# Side-chain swaps in a minibinder against a calponin-homology domain

Target, a calponin-homology (CH) domain-containing protein: MTQEEEWDRDLLLDPAWEKQQRKTFTAWCNSHLRKAGTQIENIEEDFRNGLKLMLLLEVISGERLPKPDRGKMRFHKIANVNKALDYIASKGVKLVSIGAEEIVDGNVKMTLGMIWTIILRFAIQDISVEGNSNATMLNS

Starting binder, 85 residues: DKYAEFVKELERLLGENFSSKQIIELAKIVAEMYNKGYSQGEIHDAIEEFASKYNPRFRELFEKYRSPEGAYRAAFVIVAMALEQ

Backbone model:
């Protein structure tokens, strides 16, 4: 295992760099969440209960996730975040070192790393250009 | 921030030398390499090779800022620019 693979998300903590990441990731999240009539204000706080995270994934994927738990206890929030992380993993994504507890706790590094992973898998890889009608038949 | 100048110059050169489609194409390469478990160094080298074919000033820039931090910041700039398309 290379140290570069383990350190990819650790590079997100530089204070000046963190500000740019927050700006870019928040704008991206909100460009989709607003389609569902909501938004986030603070990226590491507003995903802690898992509800907007699950909603984001539903909006960008067009698929339904398991019903969220509306309870207010920590284990309810952990269950919701796990539903989101399980969905991401089901799409072939390696979620190295990202656990639901860190997201519920508002860990900035882990939250930004999770959003980076979502952007790569769901936004960048899903951007379609003129050739996609024929390539879509091959994606299965 | 040691890499602020790198990020600023890279964004400028990418915008000056690449179309929106080419930025998206490069971002897709980066995302695929991340998903396949390539190292930051391998991803950085792929970005450098792709870009340097269009303008040799990219090689000078990537050489000056060669490091794991530089590699991740280059990937971020490319992805961020693709999202703005």
């Amino acid at each position: 295992m290379t140290q570069e693979e383990e350190w990819d998300r650790d590079l997100l903590l530089d204070p000046a760099w963190e500000k740019q990441q927050r700006k870019t990731f928040t704008a991206w999240c909100n460009s989709h969440l607003r389609k569902a009539g909501t938004q986030i204000e603070n990226i590491e706080e507003d995903f802690r209960n898992g509800l907007k995270l699950m909603l984001l994934l539903e909006v960008i994927s067009g698929e339904r996730l398991p019903k969220p738990d509306r309870g207010k206890m920590r284990f309810h929030k952990i269950a919701n975040v796990n539903k989101a992380l399980d969905y991401i993993a089901s799409k072939g994504v390696k979620l190295v070192s990202i656990g639901a507890e860190e997201i519920v706790d508002g860990n900035v590094k882990m939250t930004l790393g999770m959003i980076w992973t979502i952007i790569l898998r769901f936004a960048i890889q899903d951007i379609s250009v003129e050739g996609n009608s024929n390539a879509t038949m091959l994606n299965s | 921030d040691k890499y602020a100048e790198f990020v600023k110059e890279l964004e400028r050169l990418l915008g000056e030398n690449f179309s929106s489609k080419q930025i998206i194409e490069l971002a897709k390469i980066v995302a695929e390499m991340y998903n396949k478990g390539y190292s930051q160094g391998e991803i950085h080298d792929a970005i450098e090779e792709f870009a340097s074919k269009y303008n040799p000033r990219f090689r000078e820039l990537f050489e000056k800022y060669r490091s794991p931090e530089g590699a991740y910041r280059a990937a971020f700039v490319i992805v961020a620019m693709a999202l703005e398309q």

The binder's helices 2 and 5 lay against a helical target surface that included Trp17, Phe25, Trp116, Leu120 and Ile124, bordered by polar Asp14 and Gln125. All structures were modelled, and computation rather than experiment decided whether a swap helped, hurt or preserved binding. Each design altered the baseline, meaning the best binder so far.

## Design 1: N35S and V79L

This pair was predicted to diminish binding sharply. In helix 2, Asn35 had hydrogen-bonded to target Gln125, which the shorter serine hardly reached. In helix 5, Leu79 kept valine's hydrophobic partners and added target Ile119, but that extra contact did not rescue the design.

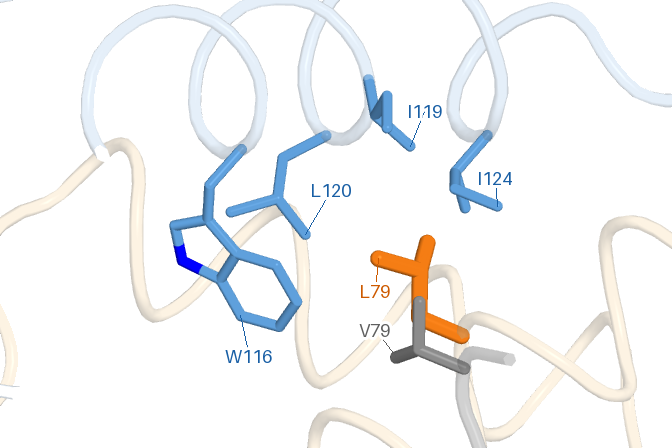
V79L beside target Trp116, Ile119, Leu120 and Ile124, with the old side chain gray, the new orange and target residues blue. In every panel, a dashed line is a polar contact in that particular model; the text follows the consensus of the predictions, so the two can differ.

## Design 2: G41K and A75D

These swaps gave a better predicted binder, which became the baseline. Position 41 in helix 3 had no persistent target contact before or after, and position 75 in helix 5 still only grazed target Trp116. The binder shifted, bringing its Glu25 against target Val129 and its Phe76 off Trp116. These contacts left the gain unexplained.

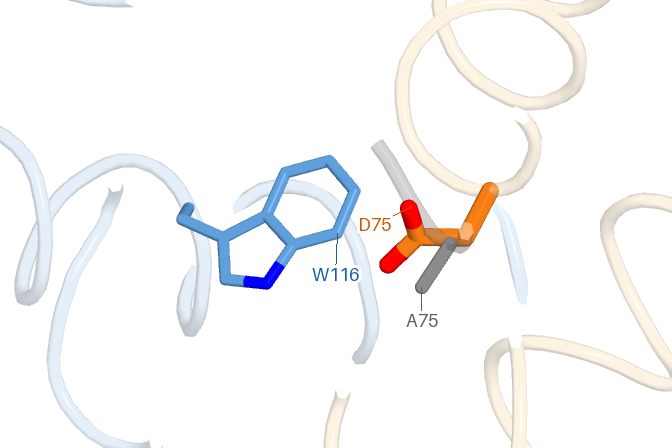
A75D with target Trp116.

## Design 3: E25K and A80F

The result was far inferior by the score. Lys25 in helix 2 traded target Val129 for Met137, Leu138 and Ser140. In helix 5, Ala80 had skimmed target Thr24, whereas phenylalanine met Trp116. The ring may have displaced the binder, whose Val7 and Leu83 lost target Trp17 and Ile119, respectively.

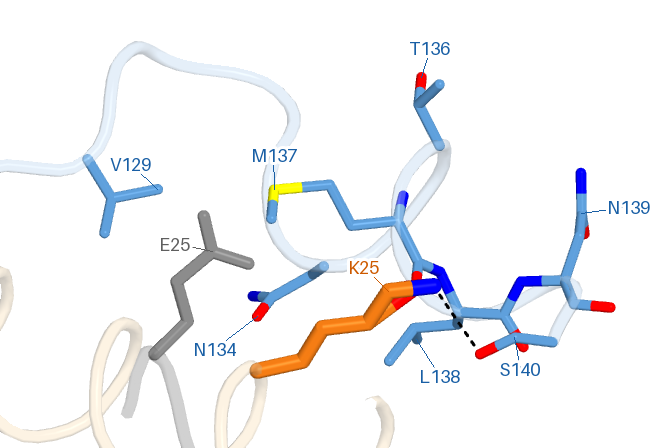
E25K with target Val129, Met137, Leu138 and Ser140.

## Design 4: E32D and N35L

Predicted binding was essentially unchanged, so the baseline stayed. Both helix 2 positions now had only marginal contact with target Gln125, and Asp32 did no more. Leu35 rested against target Arg121 and Gln125, whose long side chains offer some nonpolar surface. Binder Val79 also gained target Leu120 in a shifted pose, without net benefit.

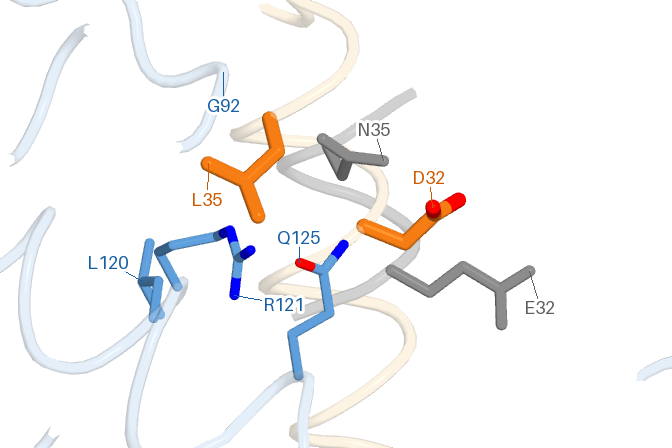
N35L and E32D with target Leu120, Arg121 and Gln125.

## Design 5: A71L and F76A

Together these were predicted to destabilize the complex severely. Phe76 in helix 5 had nestled among target Trp17, Gln20, Gln21, Thr24 and Phe25; alanine held none of them, probably leaving a cavity. The binder moved, and loop position 71 exchanged a backbone hydrogen bond with target Trp17 for a faint touch on Leu12.

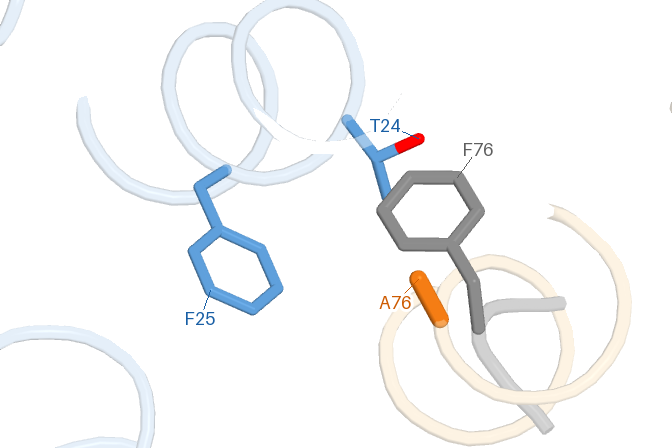
F76A with target Thr24 and Phe25, the old binder overlaid on the new pose.

## Design 6: A27L and Q40Y

This was a much poorer predicted binder. Ala27 in helix 2 had fitted against target Ile124, yet the larger leucine scarcely met it, suggesting too little room. Tyr40 in helix 3 lost glutamine's light contacts with target Arg9, Asp10 and Leu12. The pose changed, breaking binder Lys28's hydrogen bond to the target's Ile127 backbone.

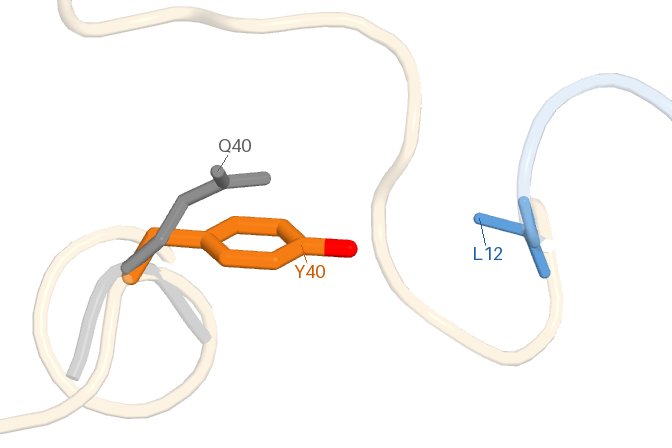
Q40Y with target Leu12, the old binder overlaid on the new pose.

## Design 7: F76Y and L83V

Predicted binding fell steeply. Tyr76 hydrogen-bonded to target Thr24 and the Gln20 backbone and reached Trp116, but lost Trp17. Along the same helix, Leu83 had spanned target Trp28, Ile119 and Ile124, while the shorter valine kept only Trp28. In the shifted pose, the new polar bonds apparently could not repay the lost hydrophobic packing.

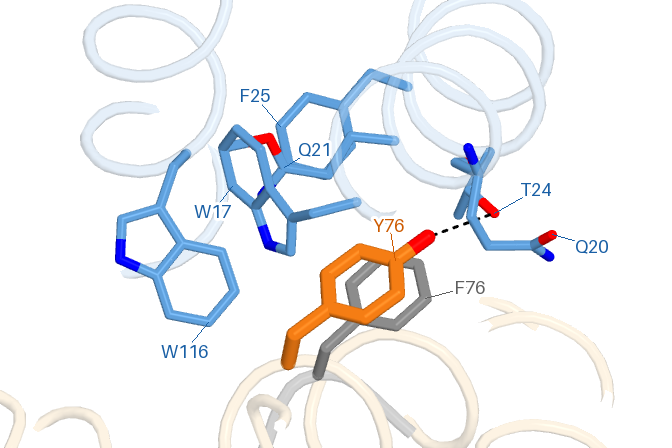
F76Y among target Trp17, Gln20, Gln21, Thr24, Phe25 and Trp116.

## Design 8: Y3D and F76M

By the score, this design was greatly inferior. Tyr3 in helix 1 had covered target Ala16 and Trp17, which the small, charged aspartate merely brushed. Flexible Met76 reached target Trp116 but gave up Gln20 and Thr24. Losing either aromatic ring could have been costly.

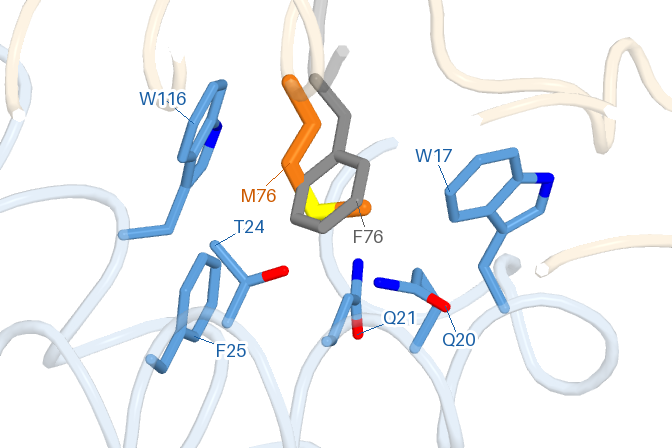
F76M among target Trp17, Gln20, Gln21, Thr24, Phe25 and Trp116.

## Design 9: E25K and N35L

This combination was predicted to boost binding and became the baseline. Lys25 stayed against target Val129, as glutamate had. Leu35 again turned a glancing contact into packing against target Arg121 and Gln125, and binder Val79 gained Leu120. Both swaps had appeared earlier without a gain, so their partners evidently mattered, and neither could be credited alone.

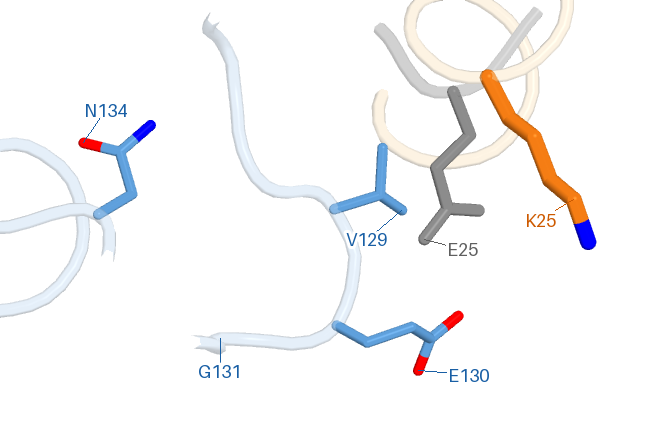
E25K with target Val129, Glu130, Gly131 and Asn134.

## Design 10: A27Y and F76W

The modelled complex was strongly destabilized. Tyr27, like leucine earlier, lost alanine's close fit with target Ile124. Trp76 retained target Trp17, Phe25 and Trp116 but lost Gln20 and Thr24. Binder Val7 and Lys28 also lost packing, hinting that the larger rings disturbed the fit more widely.

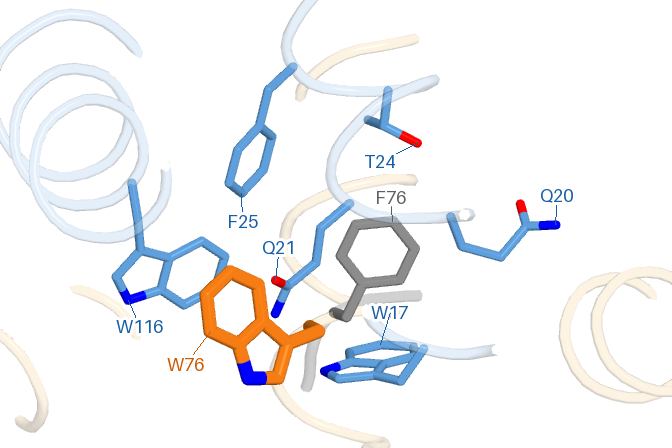
F76W among target Trp17, Gln20, Gln21, Thr24, Phe25 and Trp116.

## Design 11: Q40D and D75S

The score was about level, and the baseline stood. Position 40 moved from target Leu11 to Trp7, while Ser75 settled closer to Trp116 than aspartate had. Binder His44, Arg66 and Pro68 also gained target Trp7 as the pose shifted, perhaps offsetting contacts lost at Ala16, Trp17 and Gln20.

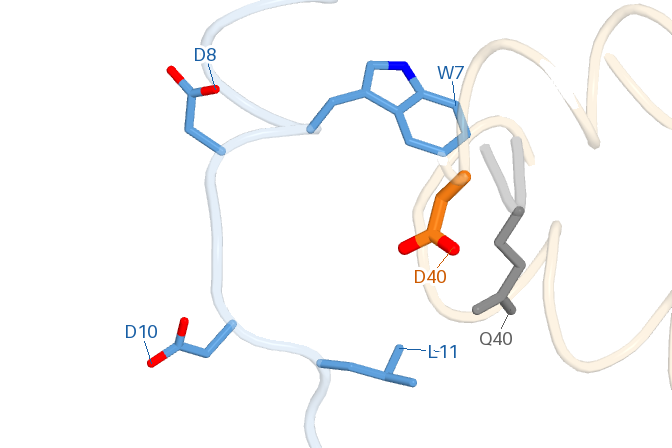
Q40D with target Trp7, Asp8, Asp10 and Leu11.

## Design 12: K28F and L83Y

These swaps made a far poorer predicted binder, with no reliable docking arrangement. Lys28 in helix 2 had hydrogen-bonded to the target backbone at Ile124, Gln125 and Ile127, which a phenylalanine side chain cannot do. Tyr83 brought bulk and a hydroxyl to leucine's hydrophobic site. Either could have been responsible.

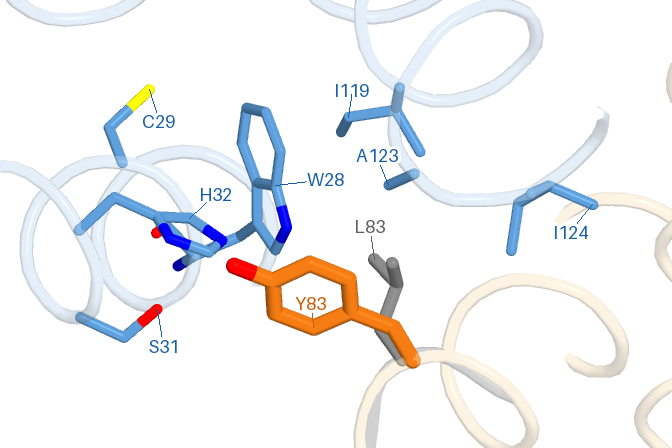
L83Y with target Trp28, Ile119 and Ile124, the variant overlaid on the earlier pose.

## Design 13: Y34W and L83F

The pair was predicted to diminish binding. Trp34 in helix 2 kept tyrosine's contacts with target Trp116 and Leu120 and added Arg9. Phe83 retained target Ile119 but exchanged Trp28 and Ile124 for Thr24, and binder Ala27 also lost Ile124. A flat ring may have suited that site less than branched leucine.

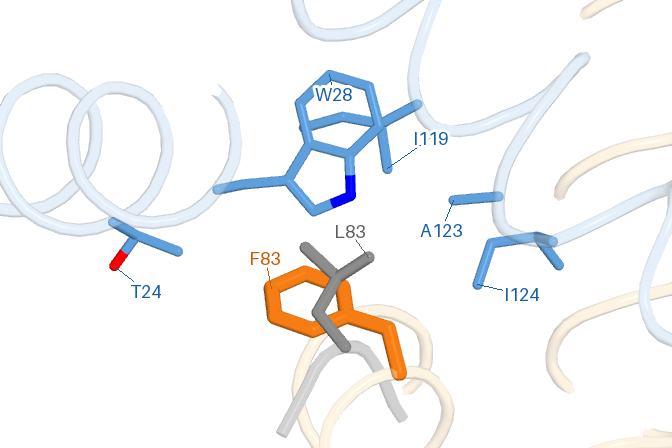
L83F with target Thr24, Trp28, Ile119 and Ile124.

## Design 14: A27Y and R73K

Predicted binding dropped heavily, and the binder could not be placed with confidence. Tyrosine again replaced the small alanine facing target Ile124, possibly crowding it. Lysine preserved the charge of loop residue Arg73 but lacked its flat guanidinium group, a good partner for rings like the adjacent target Trp17.

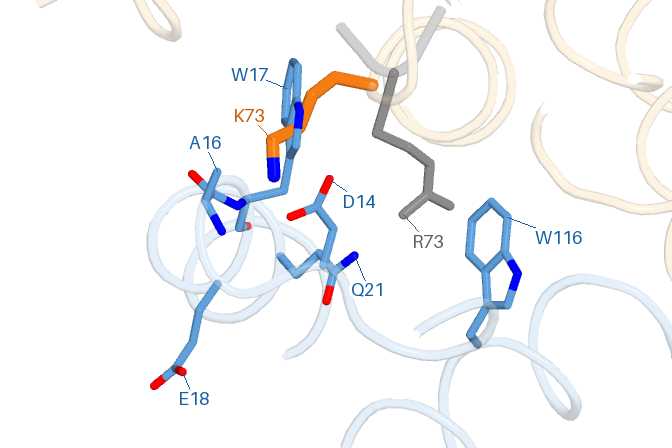
R73K with target Asp14, Trp17 and Trp116, the variant overlaid on the earlier pose.

## Design 15: A27E and L83G

This design was far inferior by the score and yielded no trustworthy pose. Glutamate put a charge where alanine had met target Ile124. Glycine removed the side chain bridging target Trp28, Ile119 and Ile124, and may also have loosened helix 5.

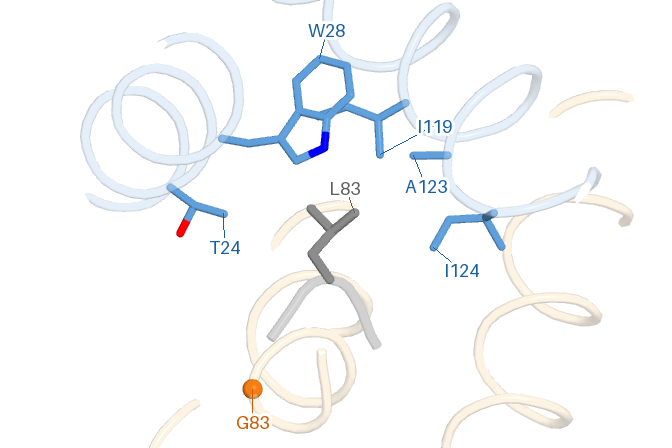
L83G with target Trp28, Ile119 and Ile124, the variant overlaid on the earlier pose.

## Design 16: K28Y and A82L

These swaps were predicted to destabilize the complex. Tyr28 lay against target Gln125, Ser128 and Met137 but lacked lysine's hydrogen bonds to the backbone. Leu82 in helix 5 reached target Ile124, which alanine had only skirted, while binder Leu83 lost it. Binder Glu32 gained a hydrogen bond to Gln125, apparently too little to compensate.

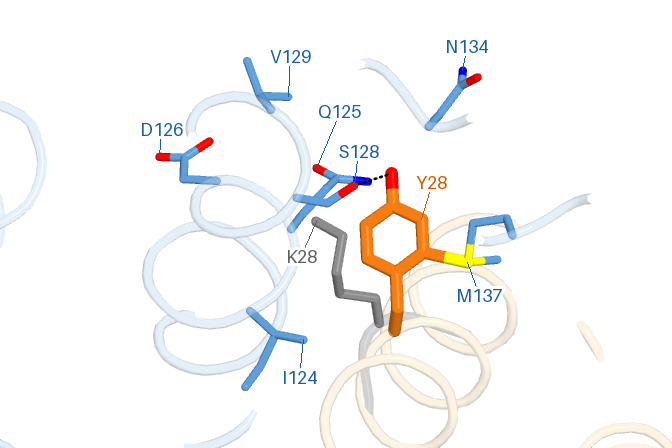
K28Y with target Ile124, Gln125, Ser128, Val129 and Met137.

## The resulting binder

Design 9 was best overall, carrying E25K, N35L, G41K and A75D. It was a much better predicted binder than the start, with a confidently modelled interface.

Its sequence: DKYAEFVKELERLLGENFSSKQIIKLAKIVAEMYLKGYSQKEIHDAIEEFASKYNPRFRELFEKYRSPEGAYRADFVIVAMALEQ

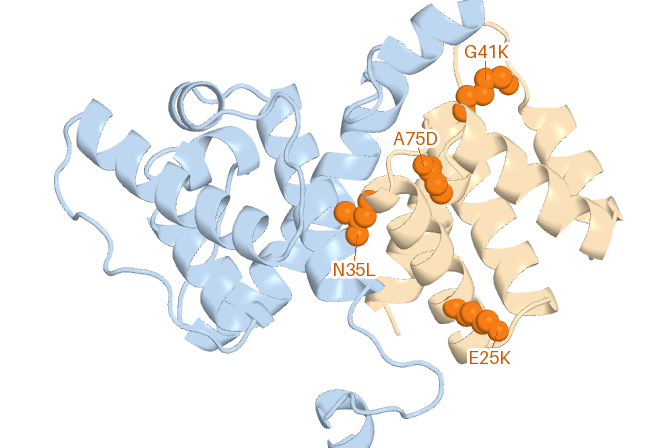
The whole final complex, target pale blue and binder pale orange, with side chains that differ from the start as orange spheres.

## What this target wants

The predictions favored a closely fitted hydrophobic core. Binder position 76 was best as phenylalanine among target Trp17, Phe25 and Trp116, and position 83 as leucine across Trp28, Ile119 and Ile124. Small Ala27 faced target Ile124, while Ala31, Tyr34 and Val79 supplied nonpolar contact around Leu120.

Around that core, the favored binder kept Tyr3 and Arg73 against target Trp17, and Lys28 donating hydrogen bonds to the backbone around Ile124. Lys25 and Leu35 helped as a pair, whereas positions 40 and 75 tolerated the small polar pair tried.

The predictions argued against resizing 76 or 83, adding bulk or charge at 27, and putting aromatics at 28. Since swaps always came in pairs, these single-position preferences remain inferences.